# Side-chain edits in a minibinder against an isoprenyl transferase

An arginine at the end of a target helix marked the binding site, engaged by the starting design through both its backbone and its charged side chain. The target was an isoprenyl transferase from the Patescibacteria group, and the binder was a 76-residue minibinder.

Target sequence: MWNQFPALKAIPKDKFPAHLLIIPDGNGRWAKKLGKNPLEGHKKGAEVIKKVFNDLYKLPIKYVTVWGFSSDNWKRDQKEVTGLMRIFQQYLKNELRQLLKNDKKFIHLGRKDRLSQGLIKLIDDSEKETRNGKDGFFCLALDFGGEDQELRMMEKARRLPQNVSLTSSVLRSLRDGNGEIPPADLVIRTSGEQRLSGLGWLGDYAEFYVIKKLLPDADTQDFIQGILEYSKRERRFGGRKK

Starting binder sequence: MSVIDKLDELLKDEDFRKNIDEILKILKDYLLKEKGVSEPRVEQNVAVVKYVLESSIRNHSKKAVLSFLKIIIEEN

Predicted structure:
Amino acid sequence: MWNQFPALKAIPKDKFPAHLLIIPDGNGRWAKKLGKNPLEGHKKGAEVIKKVFNDLYKLPIKYVTVWGFSSDNWKRDQKEVTGLMRIFQQYLKNELRQLLKNDKKFIHLGRKDRLSQGLIKLIDDSEKETRNGKDGFFCLALDFGGEDQELRMMEKARRLPQNVSLTSSVLRSLRDGNGEIPPADLVIRTSGEQRLSGLGWLGDYAEFYVIKKLLPDADTQDFIQGILEYSKRERRFGGRKK
Amino acid sequence: MSVIDKLDELLKDEDFRKNIDEILKILKDYLLKEKGVSEPRVEQNVAVVKYVLESSIRNHSKKAVLSFLKIIIEEN
């Protein structure tokens, strides 16, 4: 794993992010500048993300998340949304074997009720098939938004029996991932976009790194650079520097 | 002005965290006195609102809390 990226050898394992979240962006712009429809860009982006994650699975990063579809993305043209659902389904189908091979647990973050039926079934089957994974997590955030997630958690809390104490632990267990998925430590976004775009609790405390390239033009080295930059940053969560 | 309008005003403050105790008090009093909600359920509603407001460093939590407040205050 280190031979392809020798700069990583200098990083102590405790300086890697425990949770890396990727915001893949720029597929539409890439397609447009090449005179292609947006779905061609999304297909190319999915290929790049698959390759990047195959390399990232070799790193000491326990949680890797891709934010594939936000709550706001429903505002896109309906043909593009329908095509995206097919691309996500094909991506997850192809990725499932790699997840099993690498002993990863698959977790969906977001609402399922608005996804296509084929995608819902594949998500449920993939979570079941990978439930015994012992070497980390791959999270796919589809129809995820921070405001919606917190509202859904709050409504679930309201439906618990009156005798249940609402501790922080109980409330975290009502979020997507059932309390197993911590907030991201590092968020990497492609396409030069410098905003966090409403990740909510998932991104509240994350370090943020921007790749200027559109996703289809990016490669594993671009993401490794973000990890290297993260390893050098001082992190203080209300305390003193170690 | 309505209880929702009052809570929304306190949430819109850029420094809304100084208003958390007041928000929780208004919510608790309204649920007990105007809605007749049981004390255990009121405590749960107050606890979840408190958790979301105190645990977030970003404004998206204010929108989620306001949506939740509209549901529990305006429902039935």
């Amino acid at each position: 794993m280190w031979n392809q990226f020798p700069a990583l050898k200098a990083i102590p394992k405790d300086k890697f992010p425990a949770h890396l979240l990727i915001i893949p962006d720029g597929n539409g712009r890439w397609a447009k500048k090449l005179g292609k429809n947006p779905l061609e860009g999304h297909k190319k982006g999915a290929e790049v993300i698959k390759k990047v994650f195959n390399d990232l699975y070799k790193l000491p990063i326990k949680y890797v998340t891709v934010w594939g579809f936000s709550s706001d993305n429903w505002k896109r043209d309906q043909k593009e949304v329908t095509g995206l659902m097919r691309i996500f389904q094909q991506y997850l189908k192809n990725e499932l074997r790699q997840l099993l091979k690498n002993d990863k647990k698959f977790i969906h973050l977001g609402r399922k009720d608005r996804l296509s039926q084929g995608l819902i079934k594949l998500i449920d089957d993939s979570e079941k098939e990978t439930r015994n994974g012992k070497d980390g997590f791959f999270c796919l955030a589809l129809d995820f938004g921070g405001e919606d997630q917190e509202l859904r958690m709050m409504e679930k809390a309201r439906r618990l029996p009156q005798n249940v104490s609402l501790t922080s632990s109980v409330l975290r267990s009502l979020r997507d991932g059932n309390g197993e998925i911590p907030p991201a430590d590092l968020v990497i976004r492609t396409s030069g976009e410098q905003r966090l775009s409403g990740l909510g609790w998932l991104g509240d405390y994350a370090e943020f790194y921007v790749i200027k390239k559109l996703l289809p033009d990016a490669d594993t080295q671009d993401f490794i650079q973000g990890i290297l930059e993260y390893s050098k940053r001082e992190r203080r969560f209300g305390g003193r520097k170690k | 002005m309505s209880v929702i309008d009052k809570l929304d005003e306190l949430l819109k403050d850029e420094d809304f965290r100084k208003n958390i105790d007041e928000i929780l008090k208004i919510l608790k009093d309204y649920l007990l006195k105007e809605k007749g909600v049981s004390e255990p359920r009121v405590e749960q509603n107050v606890a979840v609102v408190k958790y979301v407001l105190e645990s977030s460093i970003r404004n998206h939590s204010k929108k989620a809390v306001l949506s939740f407040l509209k549901i529990i205050i305006e429902e039935n």

All structures and outcomes described here were computed rather than measured.

That arginine, target Arg158, lay beside a hydrophobic patch formed by Met153, Met154, Ala157 and Leu171. Binder helix 3 covered the patch and reached the target loop around Gln162, while helix 4 ran from target Glu147 to Arg158. The binder loop between these helices met target Asp204. Each variant was made from the baseline, the best design up to that point, and all edits refer to binder positions.

## p.Ala47Glu/p.Ala64Asn

With p.Ala47Glu/p.Ala64Asn, the binder was predicted to bind the target far less avidly. Binder Ala47 in helix 3 had grazed target Leu166, and Ala64 in helix 4 had rested against target Glu147 and Glu150. The variant could not be placed reliably on the target. Larger polar groups may have fitted poorly, but neither edit could be singled out.

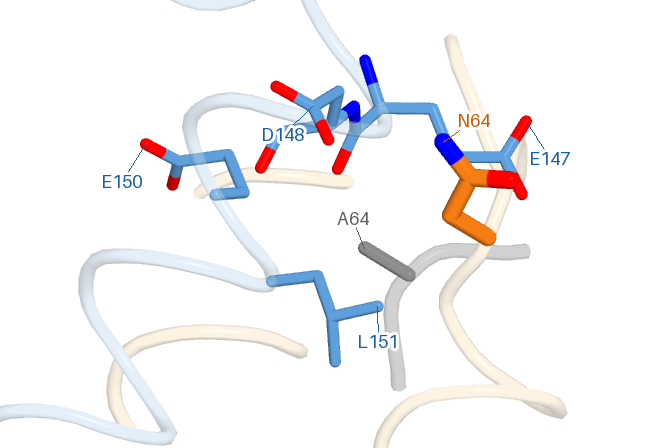
The p.Ala64Asn edit overlaid on the earlier pose, with the old side chain in gray, the new in orange, and target Glu147, Asp148, Glu150 and Leu151 in blue. Dashes in these pictures mark polar contacts in a single prediction; the discussion ignores those that don't recur across predictions.

## p.Tyr51Phe

Of the baseline and the p.Tyr51Phe variant, the better predicted binder was the variant. In helix 3, binder Tyr51 had lain against target Met153, Ser168, Leu171 and Arg175, hydrogen-bonding to the last. Phenylalanine gave up that bond, kept the packing and added target Arg172. The site may have suited a plain ring because partly burying a hydroxyl cost more than its bond returned. This edit was carried forward.

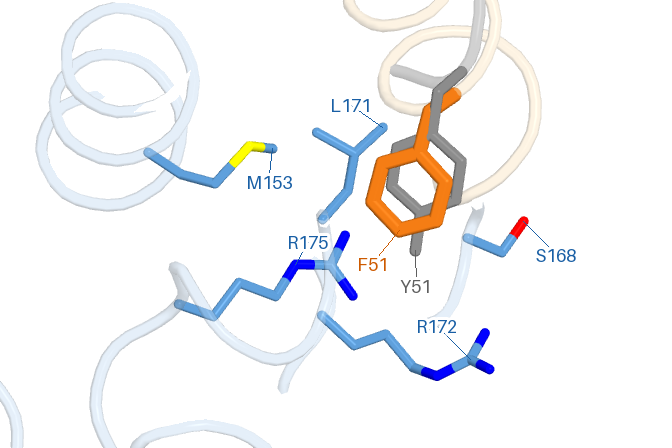
The p.Tyr51Phe edit among target Met153, Ser168, Leu171, Arg172 and Arg175.

## p.Arg58Asp

The edit p.Arg58Asp left a much weaker binder in the prediction. Arg58, in the binder's connecting loop, had formed a salt bridge with target Asp204, and no dependable binding arrangement emerged with aspartate there. Reversing the charge probably turned attraction into repulsion.

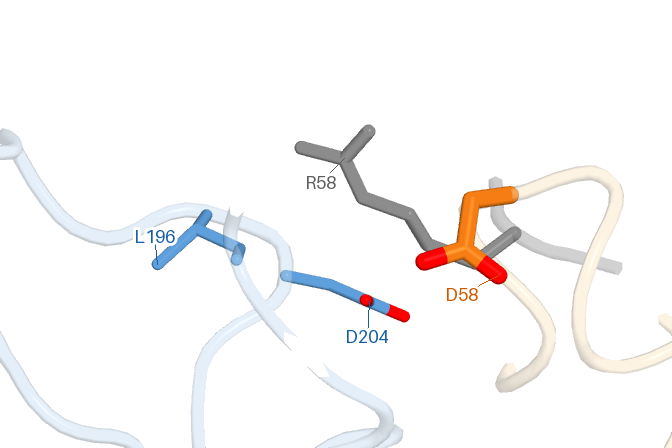
The p.Arg58Asp edit overlaid on the earlier pose, near target Leu196 and Asp204.

## p.Ile72Val

For p.Ile72Val, predicted affinity for the target stayed about the same. Both side chains leaned on target Arg158 from binder helix 4, suggesting that isoleucine's extra carbon added little. The baseline retained Ile72.

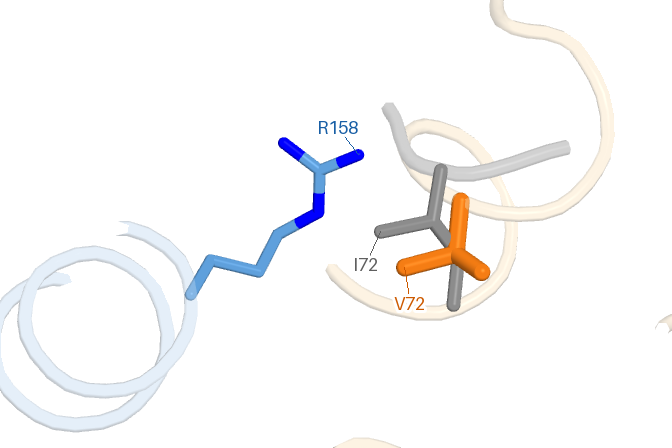
The p.Ile72Val edit beside target Arg158.

## p.Arg41Leu

With p.Arg41Leu, the binder was expected to hold the target much less tightly. Binder Arg41 in helix 3 had hydrogen-bonded to the backbone of target Arg158 and Leu160 and lain along Gln162. Leucine, whose side chain cannot donate hydrogen bonds, only brushed Arg158 and Gln162. Nearby, binder Ser38 lost its bond to target Gln162, and binder Gln44 exchanged a backbone bond to target Val164 for one to Leu160. The arginine thus appeared to organize a wider polar network.

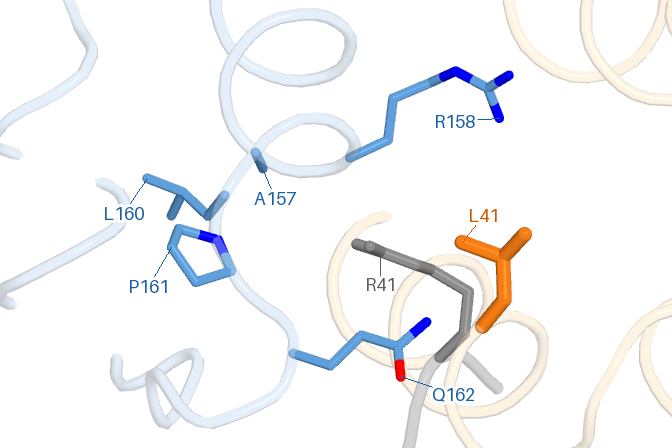
The p.Arg41Leu edit near target Arg158, Leu160 and Gln162.

## p.Lys63Glu/p.Ile71Asn

Between the baseline and p.Lys63Glu/p.Ile71Asn, the better modelled binder was the baseline, by a wide margin. In helix 4, binder Lys63 had rested on target Glu147, whereas glutamate made no lasting contact, plausibly because like charges repelled. Binder position 71 only skimmed target Glu155 and Arg158 with either side chain. Binder His60 also lost its packing against target Gly146 and Gly200. The effects of the two edits were not separated.

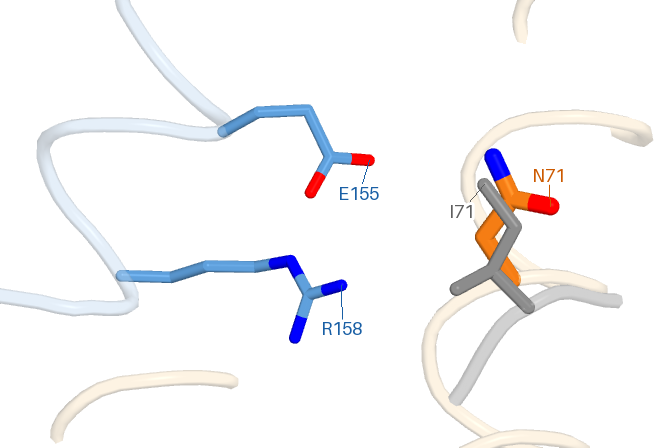
The p.Ile71Asn edit near target Glu155 and Arg158, with the old binder overlaid on the new pose.

## p.Phe68Leu

The edit p.Phe68Leu made the design a far weaker predicted binder. Binder Phe68 in helix 4 had sat against target Met154 and Arg158. Leucine kept both and also reached target Leu151 and Glu155, while binder Asn45 gained a hydrogen bond to Arg158, so the contacts did not explain the loss. A flat aromatic face may have complemented methionine and arginine better than a branched chain.

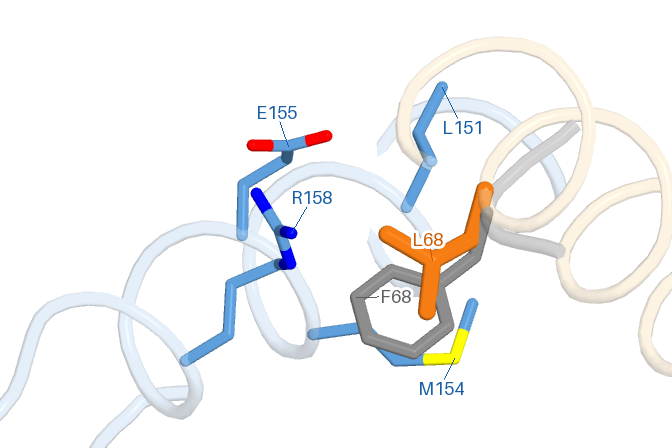
The p.Phe68Leu edit among target Leu151, Met154, Glu155 and Arg158.

## p.Ile57Val/p.Ala64Asp

For p.Ile57Val/p.Ala64Asp, computed affinity fell sharply. Valine in the binder loop preserved packing against target Asp204 and Tyr205 and added a backbone hydrogen bond to Asp204. Binder Asp64, however, brought a negative charge close to target Glu147. Binder Arg58 lost its salt bridge, and binder Val48 lost contact with target Met153 and Leu171. Repulsion at position 64 was the likelier cause, though it was not tested alone.

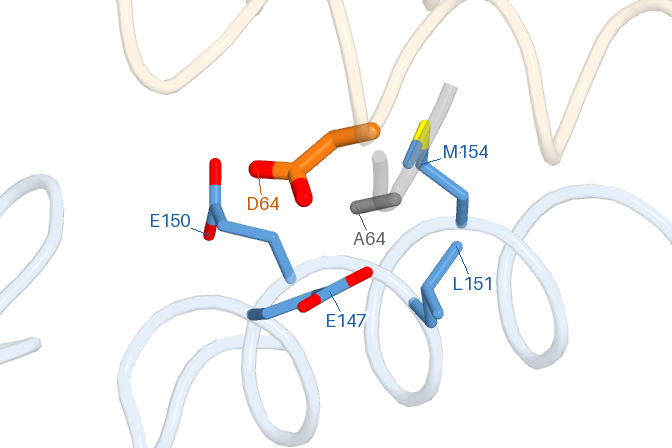
The p.Ala64Asp edit near target Glu147, Glu150, Leu151 and Met154.

## p.Val65Phe

With p.Val65Phe, the binder was predicted to bind less avidly. Either side chain at this helix 4 position made only glancing contact with target Met154. Elsewhere, binder Val48 came away from target Met153 and Leu171, and binder Pro40 from target Gln162. The bulky ring may have disturbed the seating of helix 3.

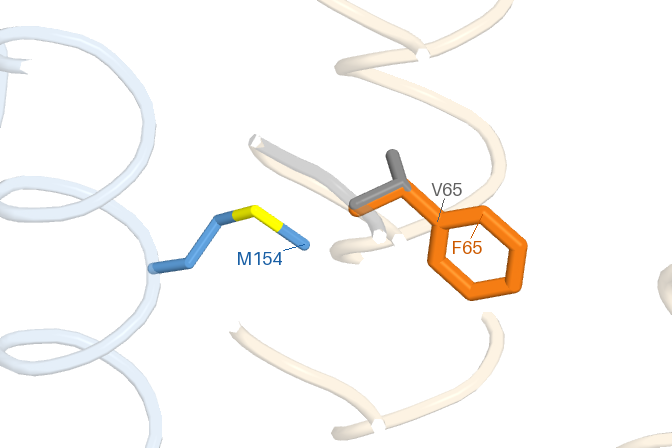
The p.Val65Phe edit beside target Met154.

## p.Asn45Gln

Of the baseline and p.Asn45Gln, the baseline was the better computed binder. Both amides, on binder helix 3, scarcely reached target Arg158, and the only other change was added packing of binder Phe68 against target Leu151. The contacts offered no explanation for the decline.

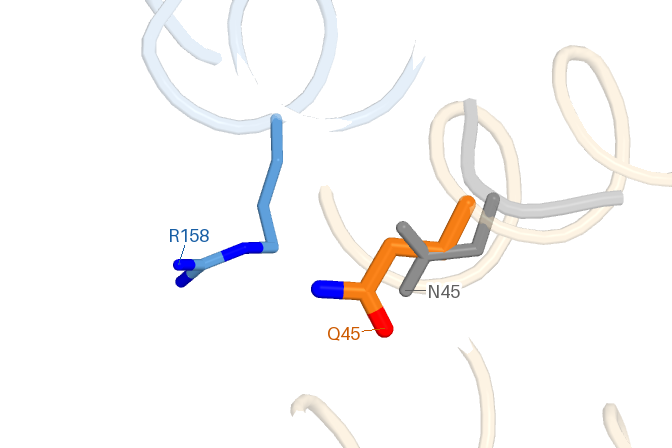
The p.Asn45Gln edit beside target Arg158.

## p.Ala64Gly

The edit p.Ala64Gly left the binder weaker, as modelled. Binder Ala64 had nestled against target Glu147, while glycine merely skirted Glu147, Leu151 and Met154. Binder Val48 lost target Met153 and Leu171, and binder Arg58 traded its salt bridge with target Asp204 for packing and a bond to that residue's backbone. Alanine's methyl probably filled a small space, and glycine may also have loosened the helix.

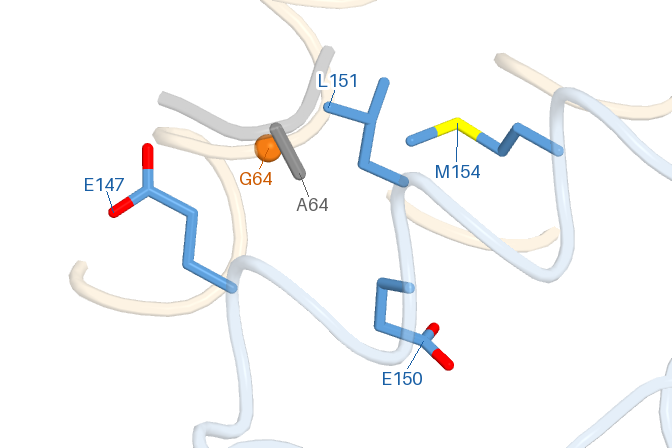
The p.Ala64Gly edit near target Glu147, Glu150, Leu151 and Met154.

## p.His60Tyr

For p.His60Tyr, predicted affinity improved. Binder His60, early in helix 4, had touched target Gly146, Glu147 and Gly200. Tyrosine kept these, extended to target Glu150 and Asp204, and hydrogen-bonded to Asp204 and the backbone of target Trp201. Its longer reach and terminal hydroxyl apparently outweighed the packing lost by binder Ile57 against target Tyr205 and by binder Ala64 against target Glu147. This variant became the baseline.

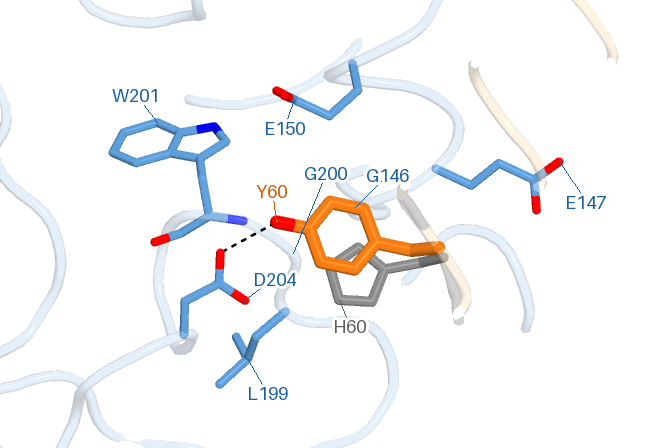
The p.His60Tyr edit among target Gly146, Glu147, Glu150, Gly200, Trp201 and Asp204.

## p.Tyr60Gln/p.Glu75Ile

With p.Tyr60Gln/p.Glu75Ile, the binder was expected to bind less tightly. Binder Gln60 replaced the tyrosine's network with a bond to the backbone of target Glu147 and contact with target Gly198. Near the binder's C-terminus, Ile75 found no stable partner where glutamate had formed a salt bridge with target Arg158. Either loss could have contributed.

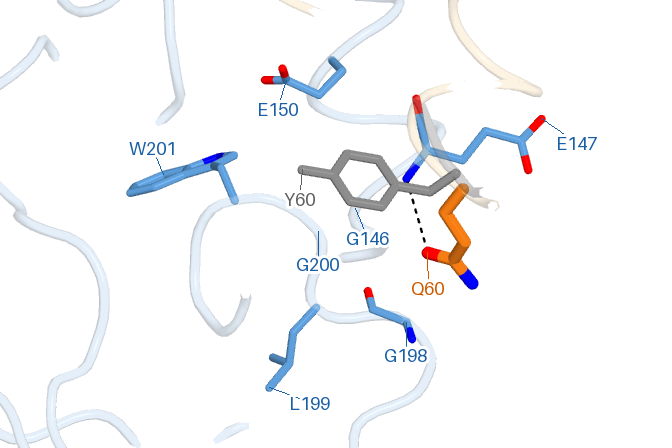
The p.Tyr60Gln edit near target Glu147, Gly198, Gly200 and Trp201.

## p.Ser55Glu

Between the baseline and p.Ser55Glu, the prediction favored the baseline as the better binder. At the end of binder helix 3, glutamate kept serine's backbone hydrogen bond to target Tyr205 and added salt bridges with target Arg172 and Arg175. However, binder Ser56 lost its bond to target Asp204. The new ion pairs may not have repaid that loss and the cost of stripping water from a carboxylate.

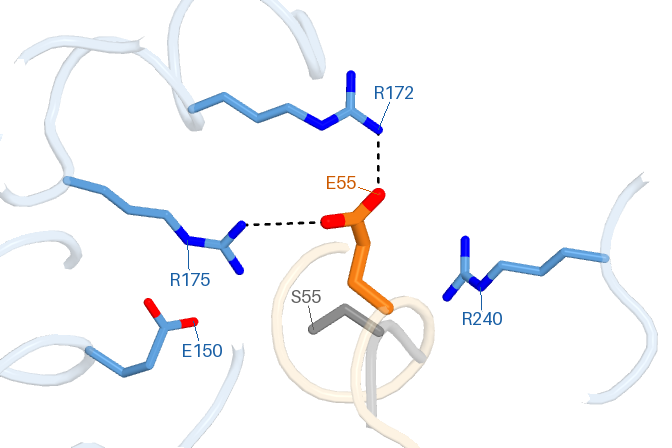
The p.Ser55Glu edit near target Glu150, Arg172, Arg175 and Arg240.

## p.Ile57Gln/p.Val65Ser

The pair p.Ile57Gln/p.Val65Ser made the design a stronger predicted binder. Binder loop position 57 had no persistent target contact before or after, and position 65 remained at the fringe of target Met154. Binder Phe68 gained packing against target Leu151, but weaker variants had shown that too, so the contacts did not account for the gain. Neither edit could be credited alone, and both were kept.

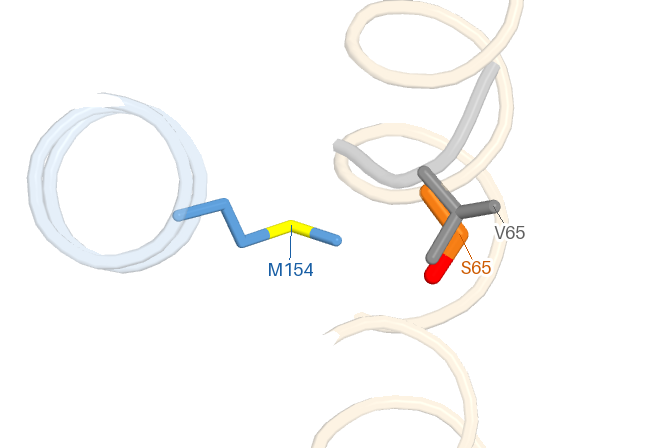
The p.Val65Ser edit beside target Met154.

## The resulting design

The best design overall carried p.Tyr51Phe/p.Ile57Gln/p.His60Tyr/p.Val65Ser. It was predicted to bind far better than the starting design, with a confidently modelled interface.

Final binder sequence: MSVIDKLDELLKDEDFRKNIDEILKILKDYLLKEKGVSEPRVEQNVAVVKFVLESSQRNYSKKASLSFLKIIIEEN

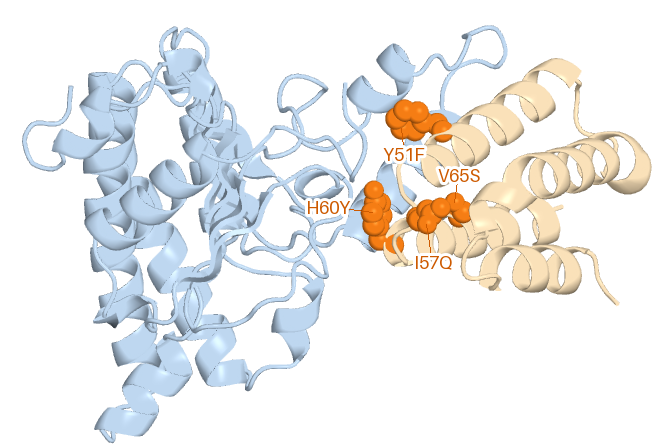
The whole final complex, with the target in pale blue, the binder in pale orange, and side chains differing from the start as orange spheres.

## What the predictions favored

At the center of the site, the predictions favored nonpolar binder side chains. Val48 and Val52 covered the target's methionine patch, Phe51 lay between target Met153 and Arg175, and Phe68 met target Met154 and Arg158, where leucine was a poor substitute. Binder position 72 accepted isoleucine or valine.

Polar contacts held both ends. At one, binder Arg41 and Gln44 bonded to the target backbone between Arg158 and Val164, while binder Glu75 paired with Arg158. At the other, target Asp204 was served by a positive charge at binder position 58 and by hydrogen bonds from binder Ser56 and Tyr60.

Alanine fared best of the residues tried at binder position 64, and the predictions disfavored bulk at 65, a longer amide at 45 and glutamate at 55. They also argued against acidic side chains facing target Asp204 and probably Glu147, although the evidence for the latter came only from paired edits.